The target is a bacterial transcriptional regulator, or possibly one domain of it. The site is a patch of strands, loops and helix where hydrophobic side chains lie beside polar and charged ones. The binder is an antibody Fv with VH and VL chains, each numbered sequentially rather than by an antibody scheme. Every structure and binding outcome here is computed, not measured.

Target sequence: MNPLKPFEERLTSDYLIILDKRIDFSIHTLPIKVTILSTISNETAVFDFMRYFSSYYNLEIINQVDPVVDLYISDFSVSPEVLTSLRINQPIIYVNTRWLESDYVKINDNLAKIARKKFIANKKD

Starting design: VH: EVQLVESGGGLIQPGGSLRLSCVVSGFNIDDYRMSWIRQAPGKGLEWVSVIVLGNIINYADSVKGRFTISRDSSQNTLYLQMNSLRAEDTAVYYCARIGTKDQAWGQGTLVTVSS VL: DIQMTQSPSPLSASVGDRVTITCQASQDIKNYLNWYQQKPGKAPKLLIHDAKTLQAGVPSRFSGSGSGTDFTFTISSLQPEDIATYYCQQDYEPPYTFGGGTKVEIK

Modelled complex:
Amino acid sequence: MNPLKPFEERLTSDYLIILDKRIDFSIHTLPIKVTILSTISNETAVFDFMRYFSSYYNLEIINQVDPVVDLYISDFSVSPEVLTSLRINQPIIYVNTRWLESDYVKINDNLAKIARKKFIANKKD
Amino acid sequence: EVQLVESGGGLIQPGGSLRLSCVVSGFNIDDYRMSWIRQAPGKGLEWVSVIVLGNIINYADSVKGRFTISRDSSQNTLYLQMNSLRAEDTAVYYCARIGTKDQAWGQGTLVTVSS
Amino acid sequence: DIQMTQSPSPLSASVGDRVTITCQASQDIKNYLNWYQQKPGKAPKLLIHDAKTLQAGVPSRFSGSGSGTDFTFTISSLQPEDIATYYCQQDYEPPYTFGGGTKVEIK
């Protein structure tokens, strides 16, 4: 799956004409700060995530549960009570322990939304 | 009923190692932000380390590389492995469940690093 | 690292006085600021979280204000049982640093 393709379809014709078919979010957006929550090994999940997405998005894997996080990816369920206690209001994507193709689709959809928001914010400056 | 009980403190020579334990009851440590905070005699509070759900772990710069936080879910116990101890590590070490509404602290355990 | 500068320290006041303690962060921490009370020989007690929100059971004479980099903790009418050391702490990002503390004493 091409991570940029769905984003191109959502952009207006003005942006597509200026940017010539593809937006390289890896160099045109502010960093997307991602925290990966895993019961198994964060090291493996981080490696797979970066291998798949780092050529398409400007990504910064961070080791914190704090307001600066843009996106959480979790291989286990987190109750609403725990989310409230930790002040987690950002998007959380729940994935299978073995990241399935459907998980990669969900991750890409959210990264594209966040990248578009950061691209628009950066352009206003 | 929420309780946190620290143990494992004592007197140790510089360069030595100690493992602090914090036995928890009344809640599951995997669901909360669990921290170690220390206080040198007559001094202020110093944050040392945190472990959060999904094995998100952070350390103060002063202990990074020497201290290791961990937990044993089956024993509902938080640990702090302290290696290469220095005189400036001398403090009361508190185990704490950190939250905006429901914080709980242990009584502290004293670690003294002296020749 | 975010430095937390707390003043004054120490502080002496009379029973009934309004006591004000300030805390300054080295960068914008929004409202992620806690206030703790610690009495001798005891673990710290959280009084205020999110800069302004009192914990359950904390007397209304305690209050907090501020956002961004400048924060204030106030005891509207100092009582004898308020003799303690007070700490601010940011919980915006690690390391979750404390201020240096303000020891409050009765004149």
């Amino acid at each position: 799956m091409n991570p940029l393709k769905p984003f191109e379809e959502r952009l207006t014709s003005d942006y597509l004409i200026i940017l010539d078919k593809r937006i390289d979010f890896s160099i045109h957006t502010l960093p997307i700060k991602v925290t990966i929550l895993s019961t198994i090994s964060n090291e493996t999940a981080v490696f797979d995530f970066m291998r798949y997405f780092s050529s398409y998005y400007n990504l910064e894997i961070i080791n914190q549960v704090d307001p600066v996080v843009d996106l959480y990816i979790s291989d286990f369920s987190v109750s609403p009570e725990v989310l409230t206690s930790l002040r987690i209001n950002q998007p959380i994507i729940y994935v299978n322990t073995r990241w399935l193709e459907s998980d990669y689709v969900k991750i890409n959809d959210n990264l594209a939304k966040i990248a578009r928001k950061k691209f628009i914010a950066n352009k206003k400056d | 009923e929420v309780q946190l009980v620290e143990s494992g403190g004592g007197l140790i020579q510089p360069g030595g190692s100690l493992r602090l334990s914090c036995v928890v009851s009344g809640f599951n440590i995997d669901d909360y932000r669990m921290s170690w905070i220390r206080q040198a005699p007559g001094k202020g509070l110093e944050w040392v380390s945190v472990i959060v759900l999904g094995n998100i772990i952070n350390y103060a710069d002063s202990v990074k590389g020497r201290f290791t936080i961990s937990r044993d879910s089956s024993q509902n116990t938080l640990y702090l492995q302290m290696n290469s101890l220095r005189a400036e590590d001398t403090a009361v070490y508190y185990c704490a469940r950190i939250g905006t509404k429901d914080q709980a602290w242990g009584q502290g355990t004293l670690v003294t690093v002296s020749s | 690292d975010i430095q937390m500068t707390q003043s004054p320290s120490p502080l002496s006041a009379s029973v009934g006085d309004r006591v004000t303690i300030t805390c300054q962060a080295s960068q914008d921490i929004k409202n992620y600021l806690n206030w703790y009370q610690q009495k001798p020989g005891k673990a710290p007690k959280l009084l205020i979280h999110d800069a302004k929100t009192l914990q359950a059971g904390v007397p209304s004479r305690f209050s907090g204000s501020g956002s961004g980099t400048d924060f204030t903790f106030t005891i509207s009418s100092l009582q004898p049982e308020d003799i303690a050391t007070y700490y601010c702490q940011q919980d915006y990002e690690p390391p979750y640093t404390f201020g240096g503390g303000t020891k409050v004493e009765i004149k």

At the start, VH CDR-H2 covers target Leu37, Val65, Phe76 and Leu86, while the VL loops meet target Gln64, Asp66, Pro67 and Arg87. Residues marked VH or VL belong to the binder. Each variant is built on and compared with the baseline, the best design so far.

## Variant 1: VL Tyr96Asp

VL Tyr96, in CDR-L3, rests against target Asp66 and hydrogen-bonds to it. Is binding better after Tyr96Asp, or not?

Result: Not. It is predicted to be far worse, with no reliable placement on the target. Aspartate removes the ring and brings a negative charge toward Asp66, both plausible costs.

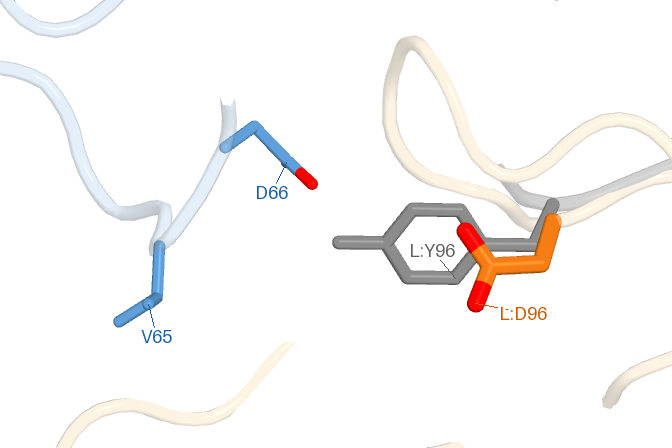
VL Tyr96Asp is laid onto the baseline pose near target Val65 and Asp66, with the old side chain gray, the new one orange and the target blue. Dashes in these pictures mark polar contacts in a single prediction; only those that persist from model to model count as bonds in the text.

## Variant 2: VL Tyr96Met

Suppose the baseline acquires VL Tyr96Met, replacing the same partner of target Asp66. Which way would binding move?

Result: Sharply downward, in the prediction, and again no dependable pose emerges. Methionine is neutral, so repulsion cannot explain both losses. Tyrosine's ring, hydroxyl or both probably matter.

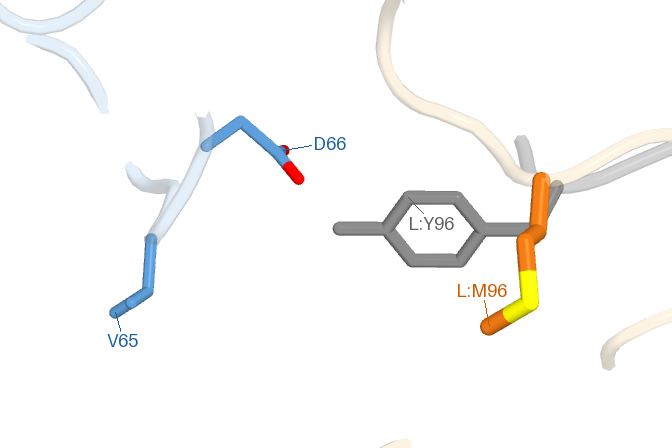
VL Tyr96Met is overlaid on the baseline pose beside target Val65 and Asp66.

## Variant 3: VH Tyr32His + VL Lys30Arg

VH Tyr32, in CDR-H1, grazes target Ser85, while VL Lys30, in CDR-L1, has no lasting contact. Claim: this variant binds better than the baseline. Agree or disagree?

Result: Agree, it is predicted to bind better and becomes the baseline. VH His32 brushes target Ser85 and Leu86, and VL Arg30 just reaches target Val68. Such faint contacts do not explain the gain, and neither substitution can be credited alone.

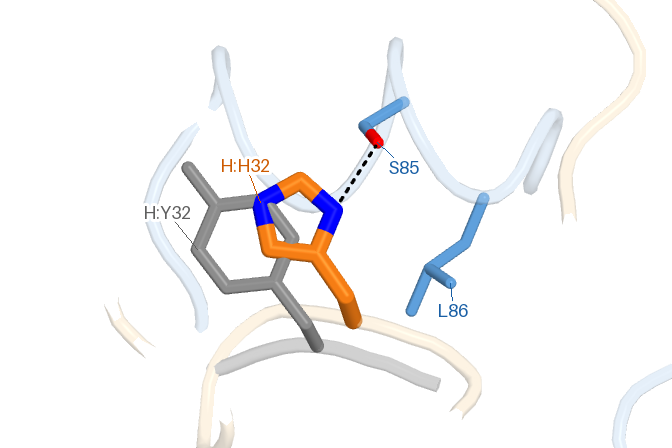
VH Tyr32His is shown with target Ser85 and Leu86.

## Variant 4: VH His32Tyr + VL Asp91Glu

VH His32 skims target Ser85 and Leu86. VL Asp91, in CDR-L3, initially formed a salt bridge with target Arg87 but now only grazes target Asp66. How would you describe this pair's impact on binding?

Result: Strongly negative, as modelled, leaving the pose uncertain. The starting design accommodated VH Tyr32, so suspicion falls on the longer glutamate, which may fit poorly near Asp66. The pairing prevents a firm conclusion.

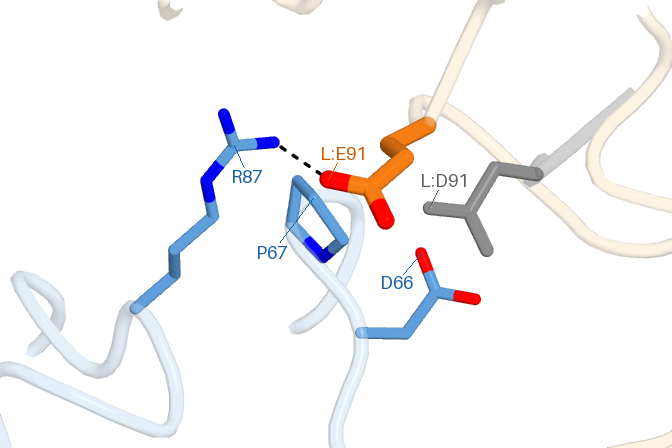
VL Asp91Glu is shown with target Asp66, Pro67 and Arg87.

## Variant 5: VH Leu53Asp + VL Arg30Leu

VH Leu53, in CDR-H2, nestles against target Phe76, Val78 and Leu86, and VL Arg30 lightly touches target Val68. What do these substitutions do to binding?

Result: They greatly weaken predicted binding, and no convincing complex forms. Placing a carboxylate among hydrophobic side chains is the likelier cause, though the VL substitution may contribute.

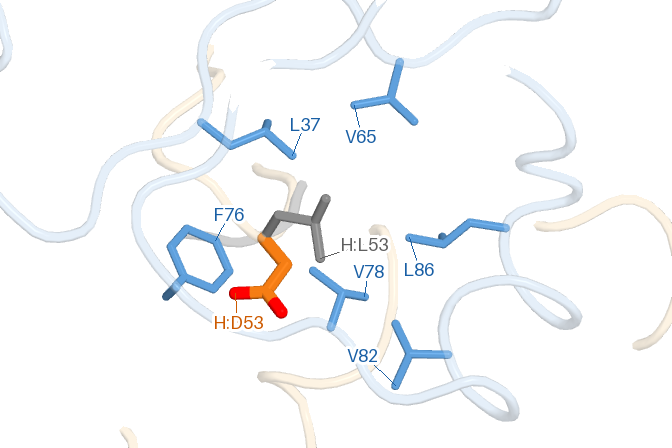
VH Leu53Asp is laid onto the baseline pose near target Leu37, Phe76, Val78 and Leu86.

## Variant 6: VH Leu53Tyr

Here only VH Leu53 changes, at its contact with target Phe76, Val78 and Leu86. Is binding better with tyrosine, or not?

Result: Not. The prediction is much worse. Tyrosine touches the same residues, so the contacts alone give no explanation. Its bulk or polar hydroxyl may suit this patch poorly.

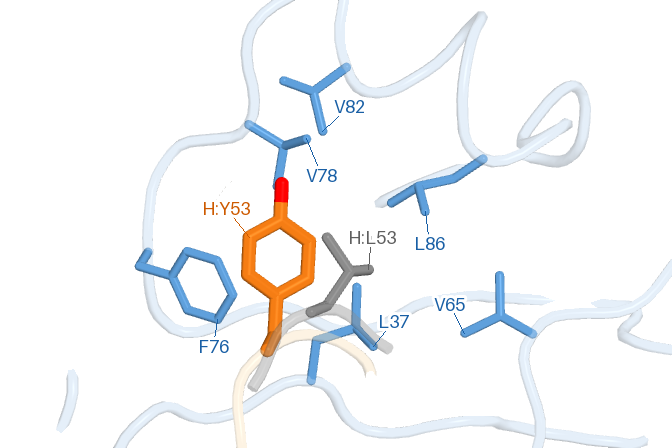
VH Leu53Tyr is shown among target Leu37, Phe76, Val78 and Leu86.

## Variant 7: VH Asn55Leu + VL Glu93Ser

VH Asn55, in CDR-H2, hydrogen-bonds to the backbone of target Ser38. VL Glu93, in CDR-L3, brushes target Gln64 and Asp66. If the baseline acquires both substitutions, where does binding go?

Result: Upward, by prediction, and both are kept. VH Leu55 trades the hydrogen bond for packing against target Ser38 and Phe76, while VL Ser93 retains the same light contacts. Wider hydrophobic coverage could help, as could removing a negative charge near Asp66.

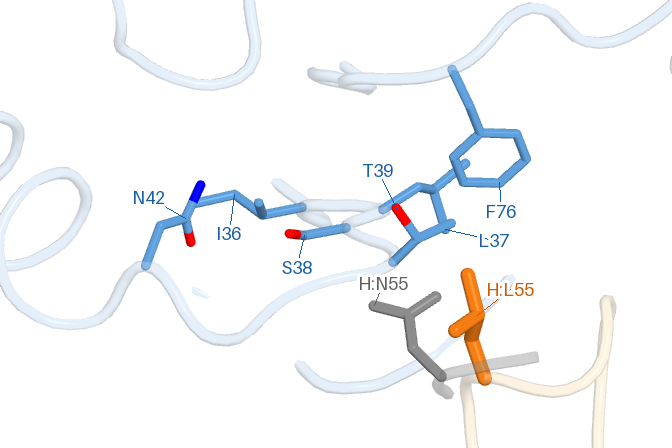
VH Asn55Leu is shown with target Leu37, Ser38 and Phe76.

## Variant 8: VH Leu53Glu

VH Leu53 now lies against target Leu37 and Leu86. Claim: Leu53Glu makes a better binder. Agree or disagree?

Result: Disagree; computed binding is far worse, with no trustworthy pose. Like aspartate and tyrosine, glutamate brings a polar group to a surface that seems to prefer a compact hydrocarbon.

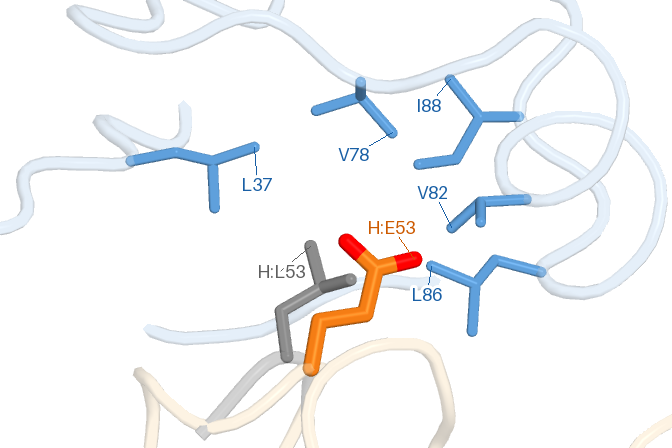
VH Leu53Glu is overlaid on the baseline pose near target Leu37, Val78 and Leu86.

## Variant 9: VL Tyr32Arg

VL Tyr32, in CDR-L1, leans on target Pro67. How would you describe the impact of arginine here?

Result: Positive, according to the prediction, so this becomes the baseline. VL Arg32 lies against target Pro67 and Arg87, and VH Arg33 gains packing with target Val65. Neighboring arginines might be expected to repel, but they can stack, and the acidic VL Asp50 and Asp91 may offset their charge.

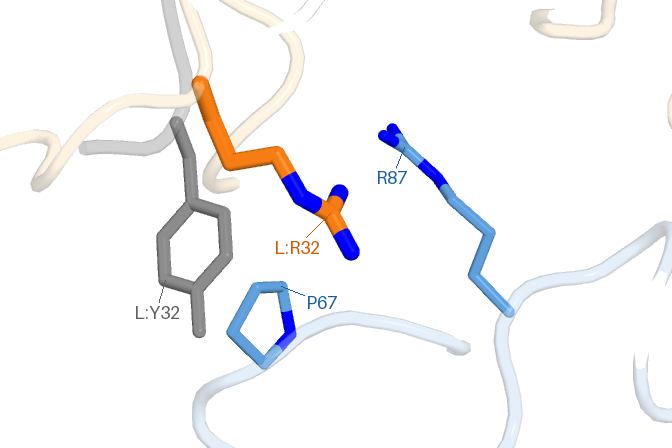
VL Tyr32Arg is shown with target Pro67 and Arg87.

## Variant 10: VL Pro94Ser

VL Pro94, in CDR-L3, sits against target Gln64. What does serine do to binding?

Result: Nothing notable; predicted binding holds steady and the baseline stays. VL Ser94 hydrogen-bonds to target Asp66 through backbone and side chain, and VH Arg33 gains a hydrogen bond to the backbone of target Leu86. These may merely offset the loss of proline's packing and rigidity.

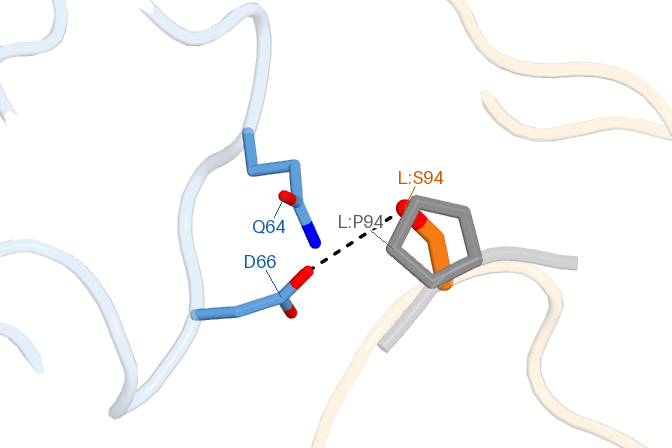
VL Pro94Ser is shown with target Gln64 and Asp66.

## Variant 11: VH His32Tyr + VH Gly99Ser

VH His32 grazes target Ser85 and Leu86, and VH Gly99, in CDR-H3, makes no consistent contact. Is binding better after this pair, or not?

Result: Not better; it is predicted to be about the same, and neither is kept. Tyr32 touches as lightly as histidine, and Ser99 stays clear, although VH Asp31 gains a backbone hydrogen bond to target Ser85. Tolerance of tyrosine here adds to the suspicion of VL Asp91Glu in variant 4.

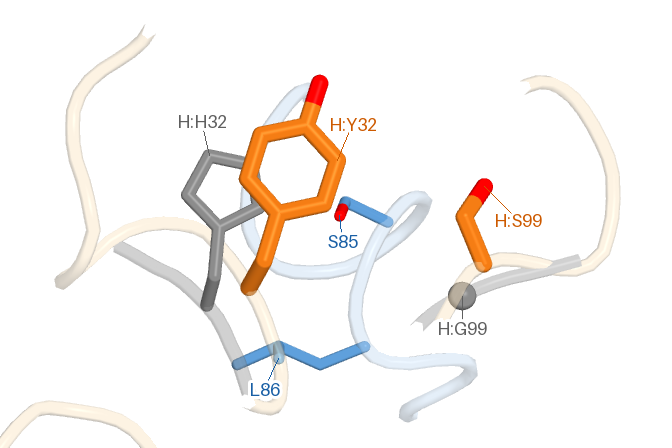
VH His32Tyr + VH Gly99Ser is shown with target Ser85 and Leu86.

## Variant 12: VH Asn58Leu + VL Tyr96Phe

VH Asn58, in CDR-H2, hydrogen-bonds to the backbone of target Asn63, and VL Tyr96 bonds to and rests on target Asp66. Which way would binding move with both replaced?

Result: Steeply downward, as computed, with no reliable pose. Neither new side chain can hydrogen-bond. The loss fits a role for the tyrosine hydroxyl, but Asn58Leu could also be responsible.

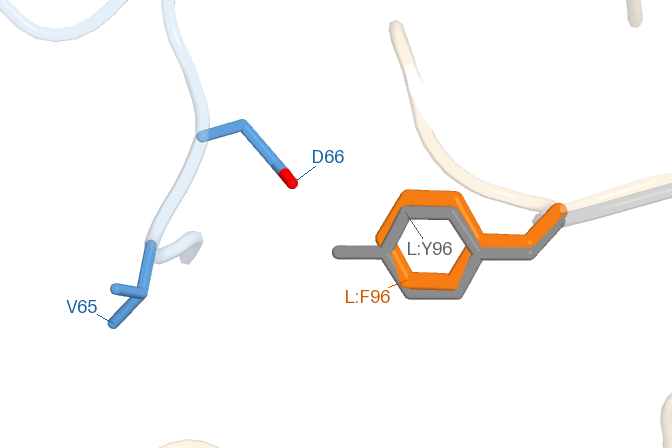
VL Tyr96Phe is laid onto the baseline pose beside target Val65 and Asp66.

## Variant 13: VH Val52Tyr + VL Tyr92Lys

VH Val52, in CDR-H2, fits against target Val65 and Leu86, while VL Tyr92, in CDR-L3, covers target Pro67. Claim: this variant beats the baseline. Agree or disagree?

Result: Disagree; it is predicted to bind far worse and cannot be placed with confidence. Tyrosine may crowd the valine's space, and lysine gives up a ring against proline. Either or both could be at fault.

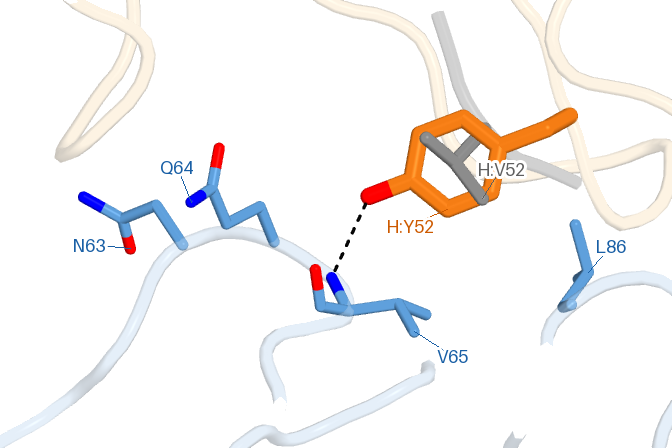
VH Val52Tyr is shown with target Asn63, Gln64, Val65 and Leu86.

## Variant 14: VH Ile98Leu

VH Ile98, in CDR-H3, has no persistent target contact. How would you describe the impact of leucine here?

Result: Negligible, in the prediction, so the baseline stands. Leucine also stays off the target, as might be expected of so similar a side chain. VH Arg33 gains a hydrogen bond to the backbone of target Leu86 without evident benefit.

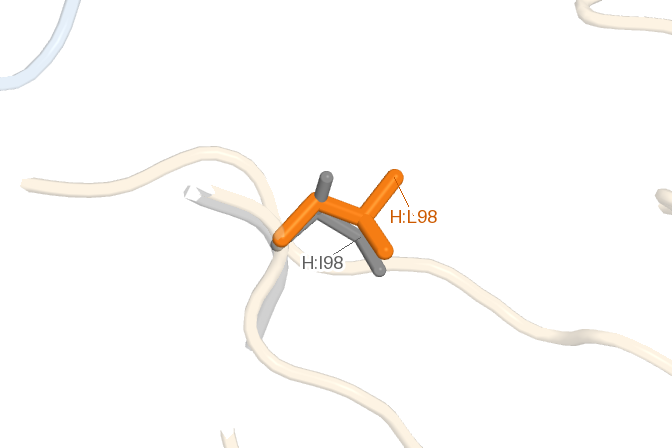
VH Ile98Leu is shown, with no target residue near enough to draw.

## What the predictions favor

The best design is variant 9, carrying VH Tyr32His + VH Asn55Leu + VL Lys30Arg + VL Tyr32Arg + VL Glu93Ser. Its interface is modelled with confidence, and its predicted binding is far better than at the start.

Final design: VH: EVQLVESGGGLIQPGGSLRLSCVVSGFNIDDHRMSWIRQAPGKGLEWVSVIVLGLIINYADSVKGRFTISRDSSQNTLYLQMNSLRAEDTAVYYCARIGTKDQAWGQGTLVTVSS VL: DIQMTQSPSPLSASVGDRVTITCQASQDIRNRLNWYQQKPGKAPKLLIHDAKTLQAGVPSRFSGSGSGTDFTFTISSLQPEDIATYYCQQDYSPPYTFGGGTKVEIK

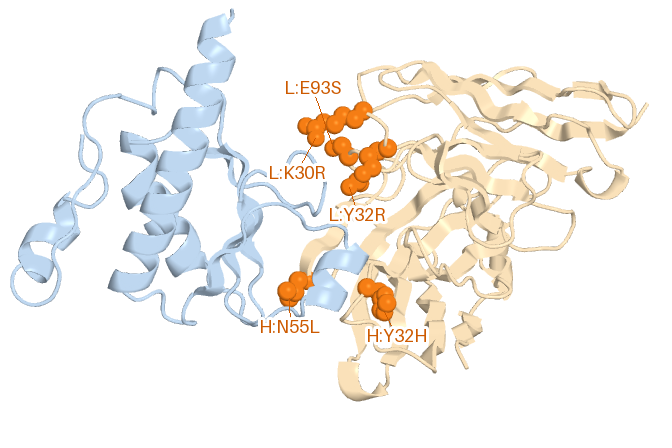
The final complex shows the target in pale blue, the binder in pale orange and the substituted side chains as orange spheres.

The predictions favor aliphatic side chains at VH 52, 53, 55 and 56, covering target Leu37, Val65, Phe76 and Leu86. Beside them, VH Asn58 and Arg33 hydrogen-bond to the backbones of target Asn63 and Val65.

Target Asp66 is best served by VL Tyr96, with a salt bridge from VH Arg33 and neutral VL Ser93 nearby. Target Pro67 takes packing from VL Tyr92 and Arg32, and target Arg87 pairs with the acidic VL Asp50 and Asp91.

The predictions argue against acids or tyrosine at VH 53, and against replacing VL Tyr96. Changes at VH 52, VH 58, VL 91 and VL 92 also deserve caution, though each was tested only in a pair. Extra hydrogen bonds alone do not guarantee better predicted binding.